Biochemist: The target is an ACP dehydratase from a Pseudomonadota bacterium: MPADNILHTNDTIPDLPCSVLKLVPQRPPMLLVDRLLSRDLAANFSVVEASVPIDGIFVEQGRELLPEYFVELVAQAMAAVNGYDGLVAGKDAGRGFLVGINDFSWHGTAALNESLRIELKKTFEFGPVTVMAGQVFNGAGQVLARGEIKAWEGK

The starting minibinder is: MTDEELEELVESIVEKLAETNPELAEDAKHFYRTIMMIDKGGSGKKFKFNKRDFLRIMEAFIEAQ

Structural biologist: All the structures and effects here are computed, not measured by experiment.

Biochemist: Would the binder bind better or worse after M37W and R56G?

Structural biologist: Worse, by prediction, with no reliable pose. In the starting design, our first template, binder M37 lies against target L98, V99 and G100, and binder R56 forms a salt bridge with target E60. Tryptophan may crowd that strand, and glycine cannot make the bridge.

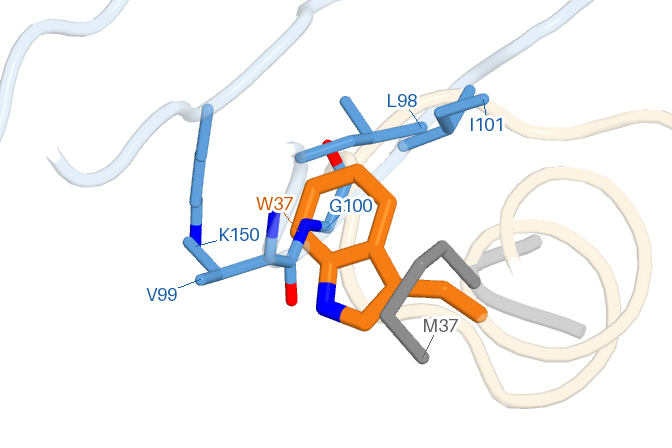
M37W laid onto the earlier pose near target L98 to I101, with the old side chain gray, the new one orange and target residues blue. Only one of the repeated predictions is pictured each time, with dashes for its possible hydrogen bonds; some don't hold up in repeat predictions, and the text doesn't count them.

Biochemist: Do D27Q, T34V, F47W and A64F reduce affinity for the target?

Structural biologist: No, predicted affinity seems steady, so the template stays. Binder V34 gives up a hydrogen bond to target E72 but touches A75. Binder W47 trades target P67 for E68 and bonds to F104's backbone. Binder Q27 loses target Q26, while F64 settles against target P29, G56 and I57. Gains and losses may cancel.

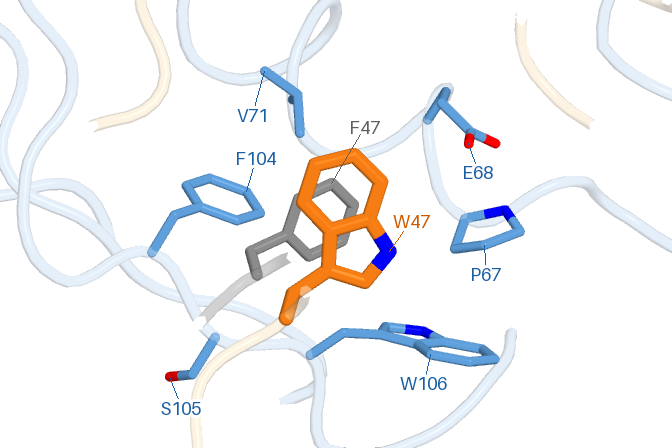
F47W near target P67, E68, V71, F104 and W106.

Biochemist: Evaluate the effect of S43W and A60I on affinity.

Structural biologist: Computed affinity decreases, and the placement is uncertain. Binder S43 hydrogen-bonds to target D103, and the small binder A60 rests on target I57. Either larger side chain might fit poorly.

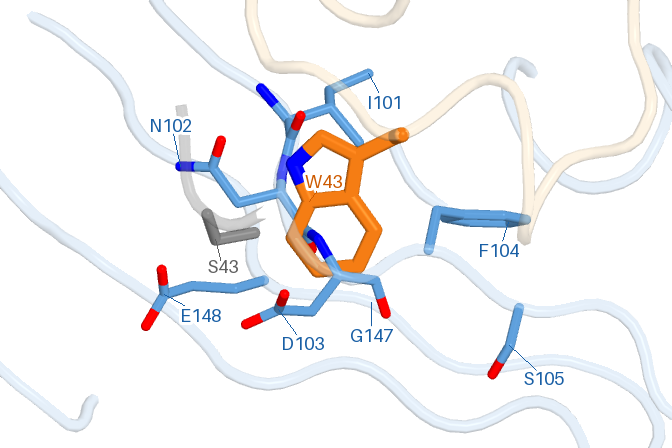
S43W laid onto the earlier pose near target N102, D103 and F104.

Biochemist: Is the D53L, R56Y mutant worse at binding than the template?

Structural biologist: Yes, it is predicted to be worse, without a trustworthy pose. Leucine removes binder D53's negative charge near target E60 and E68, but puts a hydrophobic group beside those acids. Tyrosine at 56 also forfeits the salt bridge.

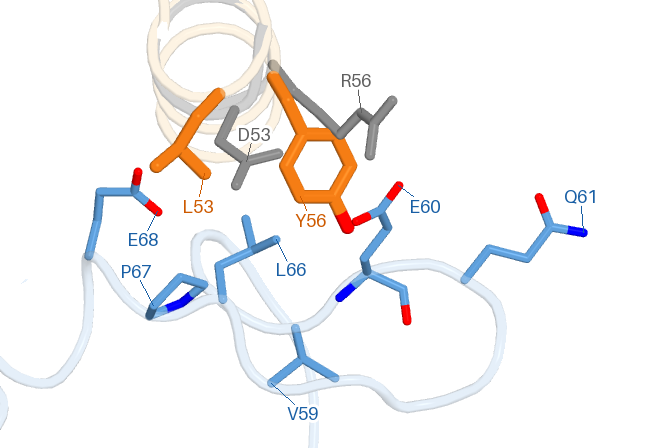
D53L and R56Y laid onto the earlier pose near target E60, L66 and E68.

Biochemist: In which direction do E19K, M37L and A60K push binding?

Structural biologist: Upward, in the prediction, and this becomes the template. Binder L37 keeps the backbone hydrogen bond to target I101 and now packs against it too. Binder K60 still touches target I57 and adds hydrogen bonds to the backbone of target G56 and V59. Binder position 19 makes no consistent contact either way. The new contacts plausibly help, though neither is tested alone.

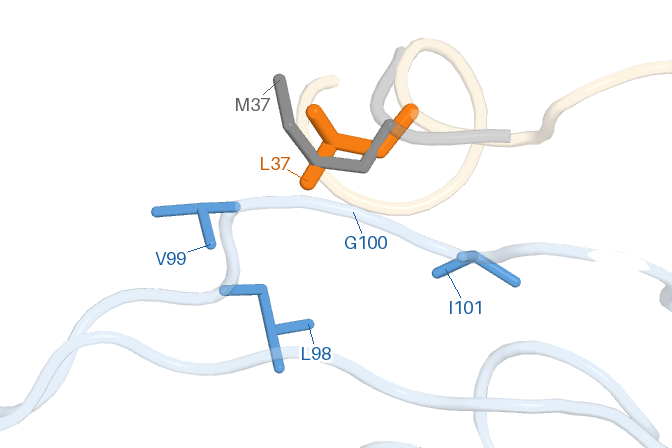
M37L beside target L98, V99, G100 and I101.

Biochemist: What happens if we go with D27E, F31Q, L37M and S43T?

Structural biologist: Predicted binding gets much weaker, and no pose is convincing. In the template, binder F31 sits among target M30, F58, E68 and E72. A polar glutamine would probably fill that partly hydrophobic site badly, but three other substitutions accompany it.

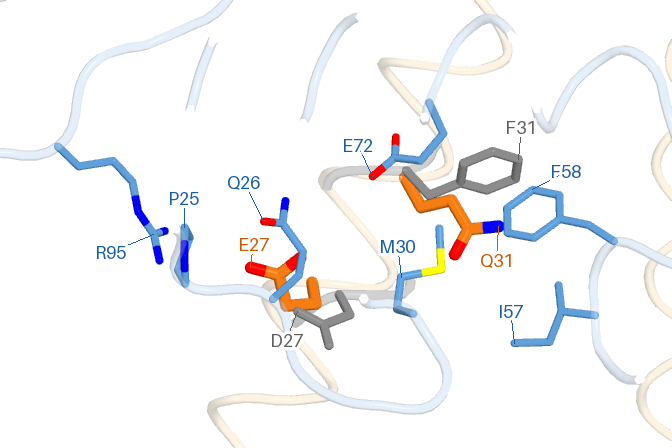
F31Q and D27E laid onto the earlier pose near target Q26, M30, F58 and E72.

Biochemist: Would it bind better or worse after D27S and L37M?

Structural biologist: Worse, apparently, and the model cannot place it securely. Serine may be too short to keep binder D27's contacts with target Q26 and M30. Methionine restores the starting residue at 37, possibly giving up leucine's fit against target I101.

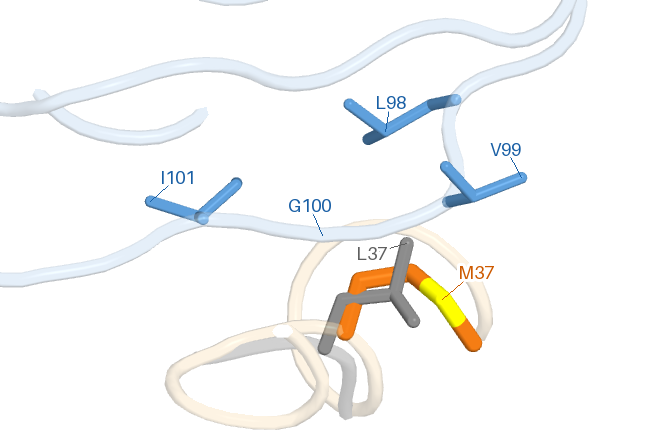
L37M beside target L98 to I101.

Biochemist: Do D39Q and G42K reduce affinity?

Structural biologist: Yes, modelled affinity seems to decrease, with no dependable pose. Binder D39 bonds to target I101 through its backbone and lies near the acidic D103, which binder G42 only grazes. Removing an acid and adding a lysine looks sensible there, so the contacts don't explain this result.

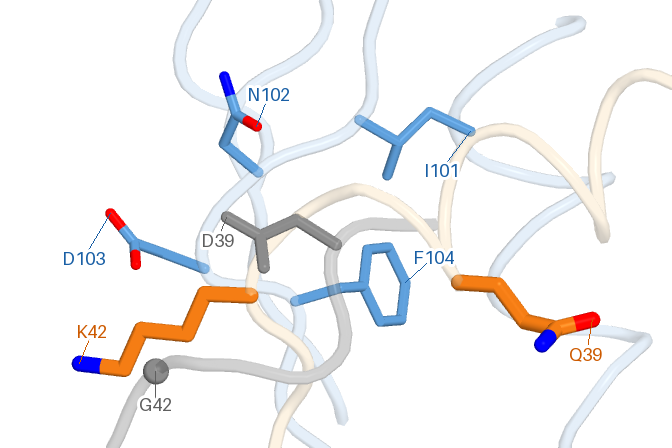
G42K and D39Q laid onto the earlier pose near target I101 to F104.

Biochemist: Evaluate the effect of G42R, K45V and I57N.

Structural biologist: Predicted affinity decreases sharply, and the pose is unresolved. Binder G42 and K45 hardly reach the target, whereas binder I57 packs against target L66 and E68. Losing that hydrophobic contact to asparagine is a plausible cause, though not an isolated one.

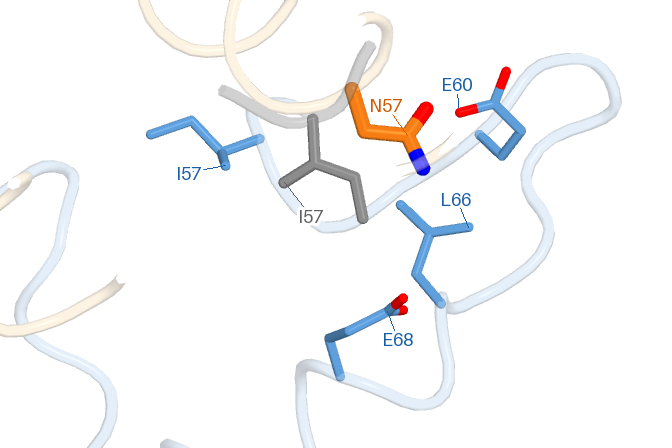
I57N laid onto the earlier pose near target E60, L66 and E68.

Biochemist: Is the D39S, F47Y, I57K mutant worse than the template?

Structural biologist: Yes, far worse by prediction, with no reliable placement. Tyrosine adds a hydroxyl where binder F47 meets target P67, E68 and W106. Lysine at binder 57 might seem suited to target E68, but it may replace isoleucine poorly against L66.

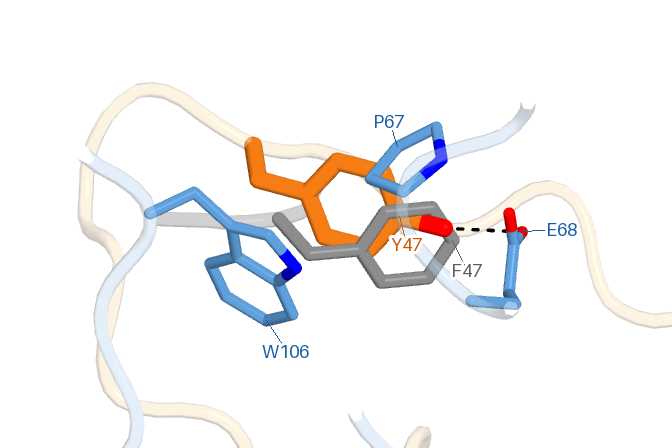
F47Y near target P67, E68 and W106.

Biochemist: In which direction do D27M, F31L, K46M and K60R push binding?

Structural biologist: Steeply downward, the prediction says, leaving the pose in doubt. Leucine may underfill binder F31's site by target M30 and F58, and arginine may not reproduce binder K60's hydrogen bonds to the target backbone. Even conservative substitutions alter shape.

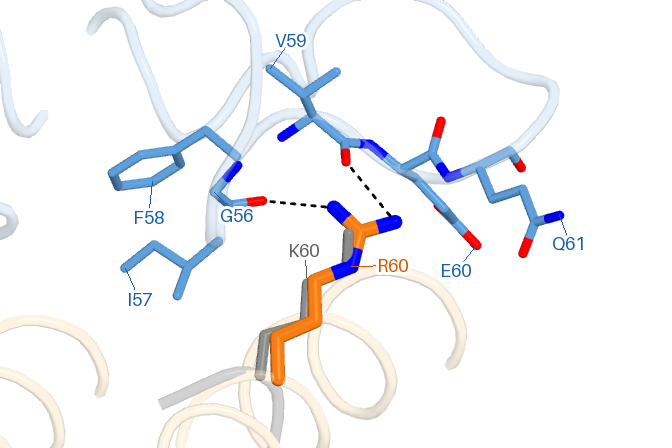
K60R near target G56, I57 and V59.

Biochemist: What happens with K45W and I57Y?

Structural biologist: Computed binding gets much weaker, with no settled pose. Binder K45 only brushes target S105, so there is little contact to lose, but either ring could crowd the interface. Tyrosine may be too large for binder I57's place against target L66 and E68.

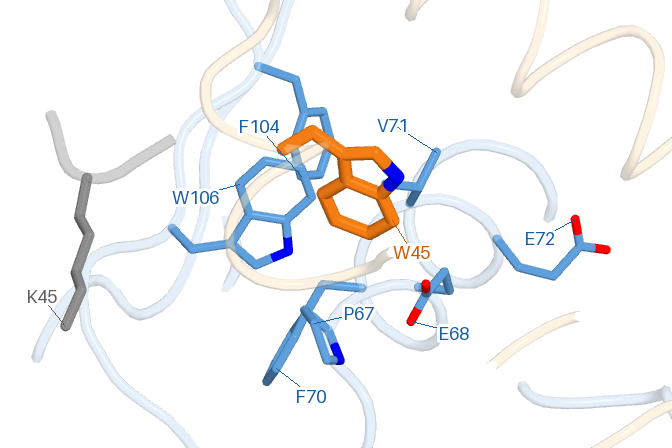
K45W laid onto the earlier pose near target P67, V71, F104 and W106.

Biochemist: Would it bind better or worse after K46G and F47M?

Structural biologist: Much better, by prediction, and we carry both forward. Binder M47 keeps target P67 and E68, exchanges W106 for V71 and F104, and forms a backbone hydrogen bond with F104. Binder position 46 barely contacts the target before or after. Glycine's freedom and methionine's flexibility may together let this loop settle against the target.

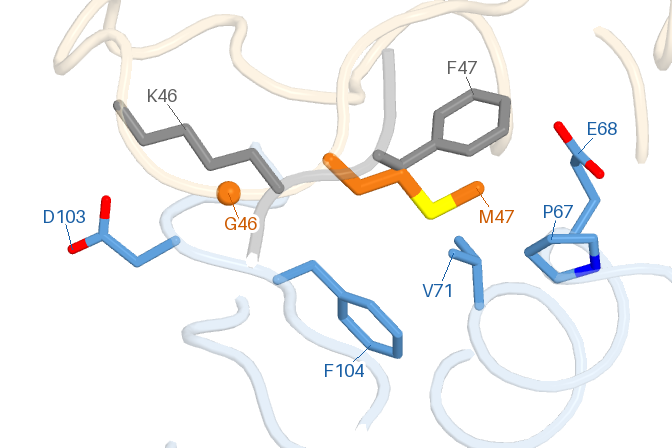
F47M and K46G near target P67, E68, V71 and F104, with the old binder laid onto the new pose.

Biochemist: Do K45G and M47W reduce affinity?

Structural biologist: Yes, predicted affinity seems to decrease. Binder W47 touches target E68 and W106 but loses P67, V71 and F104, including the backbone bond. Binder S43 also loses its hydrogen bond to target D103. W47 did bond to F104 in an earlier mutant, so its fit probably depends on the surrounding loop, which G45 also alters.

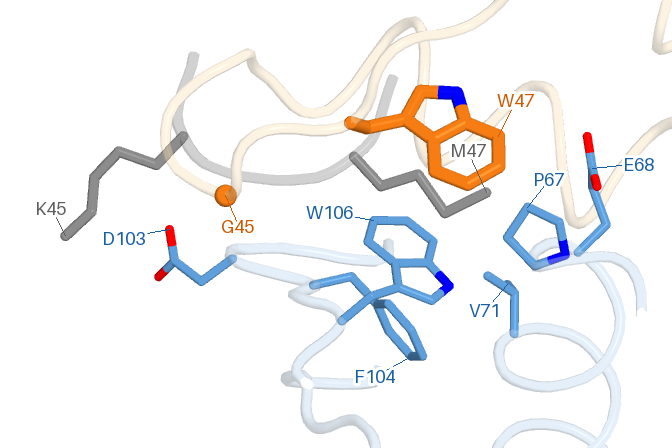
M47W and K45G near target P67, E68, V71, F104 and W106.

Biochemist: Evaluate the effect of D27Y, H30E, N50A and R56Q.

Structural biologist: Modelled affinity decreases greatly, and no pose stands out. Binder H30 and N50 are peripheral. Tyrosine may crowd binder D27's place by target Q26, R27 and M30, while neutral glutamine at 56 cannot form the salt bridge with target E60.

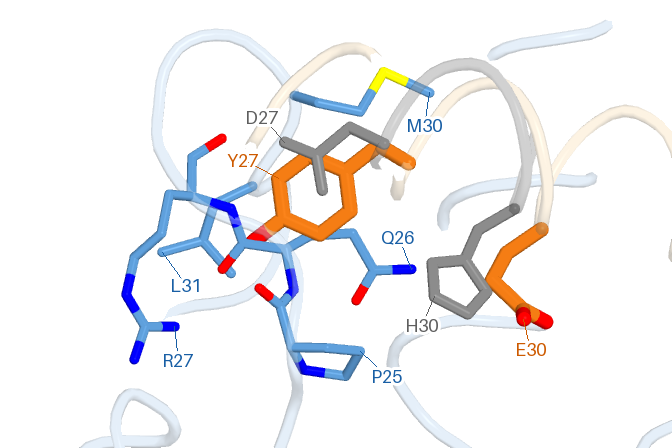
D27Y and H30E laid onto the earlier pose near target Q26, R27 and M30.

Biochemist: Is the L37V, K60R mutant worse than the template?

Structural biologist: Yes, it is predicted to be far worse, with an uncertain pose. Binder L37 spans target L98 to I101; valine is shorter and less comfortable in a helix. Arginine could also disturb binder K60's bond to the backbone of target V59. Either might be responsible.

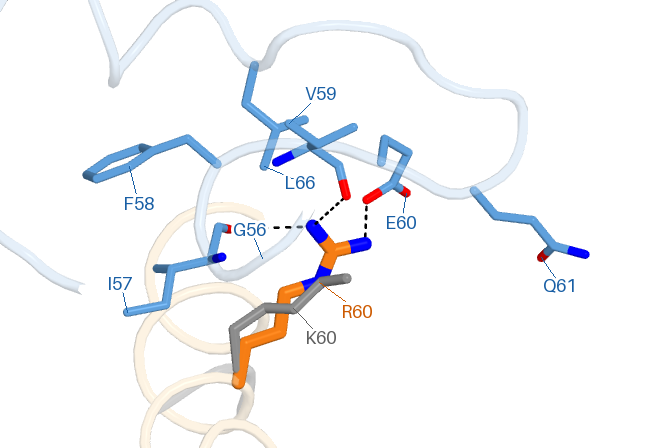
K60R near target I57, V59 and E60.

Biochemist: In which direction do E23D, F31L, L37V and D53E push binding?

Structural biologist: Far downward, in the model, which finds no secure pose. Binder positions 31 and 37 both shrink, presumably loosening two hydrophobic contacts, and E53 keeps a negative charge beside target E68. Binder E23 scarcely touches the target.

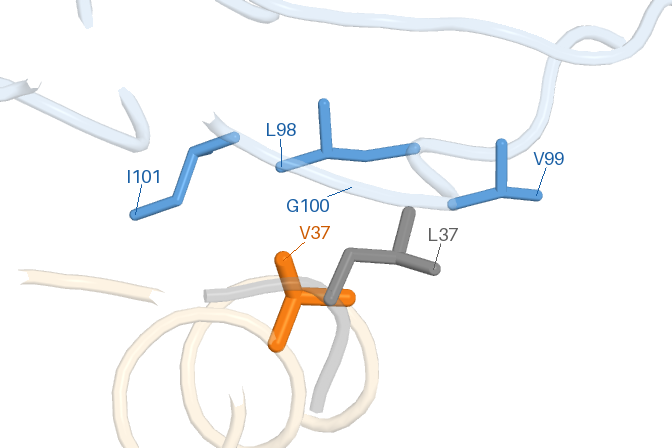
L37V beside target L98 to I101.

Biochemist: What happens if we go with H30F, I35Y, L37E and D39H?

Structural biologist: Predicted binding gets much weaker, and the binder adopts a different pose. Binder F30 and E37 now touch target P128 and F126, while positions 35 and 39 lose their contacts with target E68 and I101. A charge at 37 probably suits the hydrophobic L98 to I101 stretch poorly.

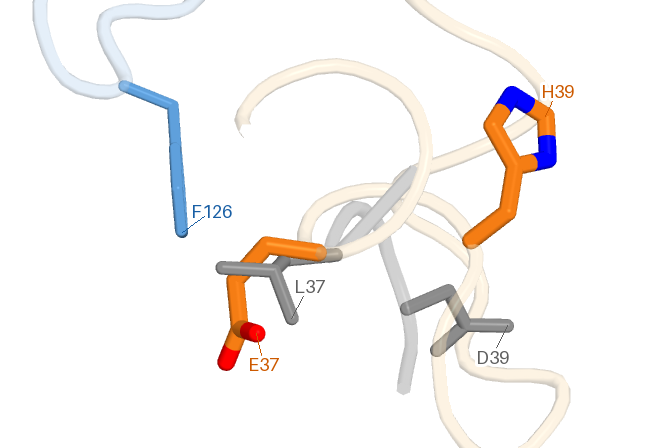
L37E and D39H with target F126, the old binder laid onto the new pose.

Biochemist: Would it bind better or worse after I38A, G42S, D53N and R56K?

Structural biologist: Much better, by prediction. Binder N53 replaces a repulsive charge with a hydrogen bond to target E68. Binder K56 keeps the E60 salt bridge and adds packing on target L66. Binder position 38 shifts from target V71 to I101, and S42 only skims D103. The backbone bonds from binder 37 and 39 to target I101 give way to bonds from binder G41 and S43 to D103. Charge relief is an appealing explanation, but the four share the credit.

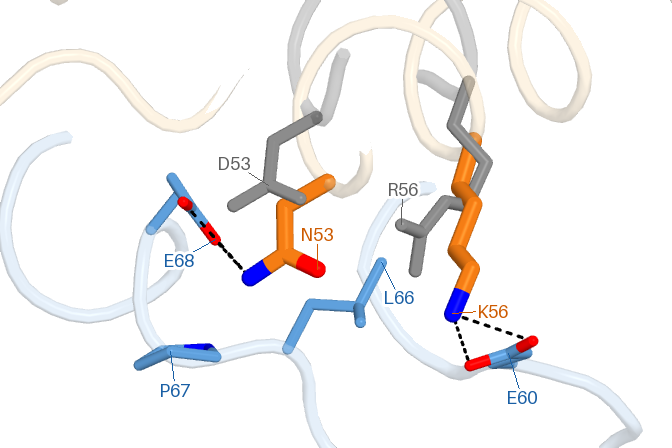
D53N and R56K near target E60, L66 and E68.

Biochemist: Which design is best overall?

Structural biologist: That last mutant, which has a confidently modelled interface and is predicted to bind far better than the start. It carries E19K, M37L, I38A, G42S, K46G, F47M, D53N, R56K and A60K.

Its sequence is: MTDEELEELVESIVEKLAKTNPELAEDAKHFYRTIMLADKGSSGKGMKFNKRNFLKIMEKFIEAQ

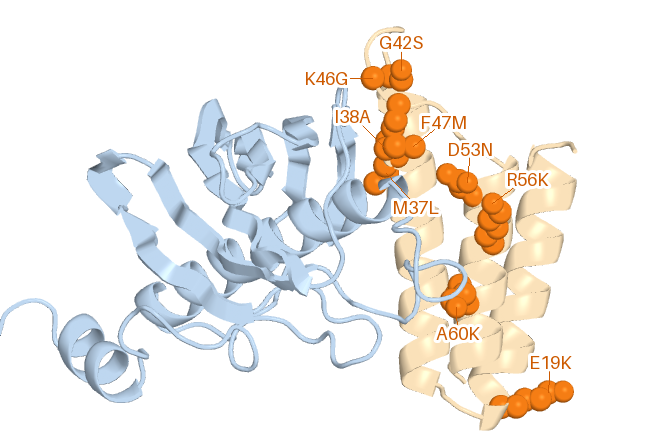
The final complex, with the target pale blue, the binder pale orange and side chains that differ from the start as orange spheres.

Biochemist: What does this target want from a binder?

Structural biologist: The predictions favor well-fitted hydrophobic side chains: phenylalanine at binder 31 against target M30 and F58, leucine at 37 along target L98 to I101, and isoleucine at 57 against target F58 and L66. They favor a binder loop that hydrogen-bonds to target D103 and F104, with serine at 43, glycine at 46 and methionine at 47. Near the target's acids, they favor neutral, polar asparagine at binder 53 for E68, a positive residue at 56 for E60, and lysine at 60 for the V59 backbone.

They disfavor shrinking binder 31 or 37, putting polar or bulky residues at 37 or 57, removing the charge at 56, and using arginine at 60. Every mutant combines substitutions, so each single-position preference remains an inference.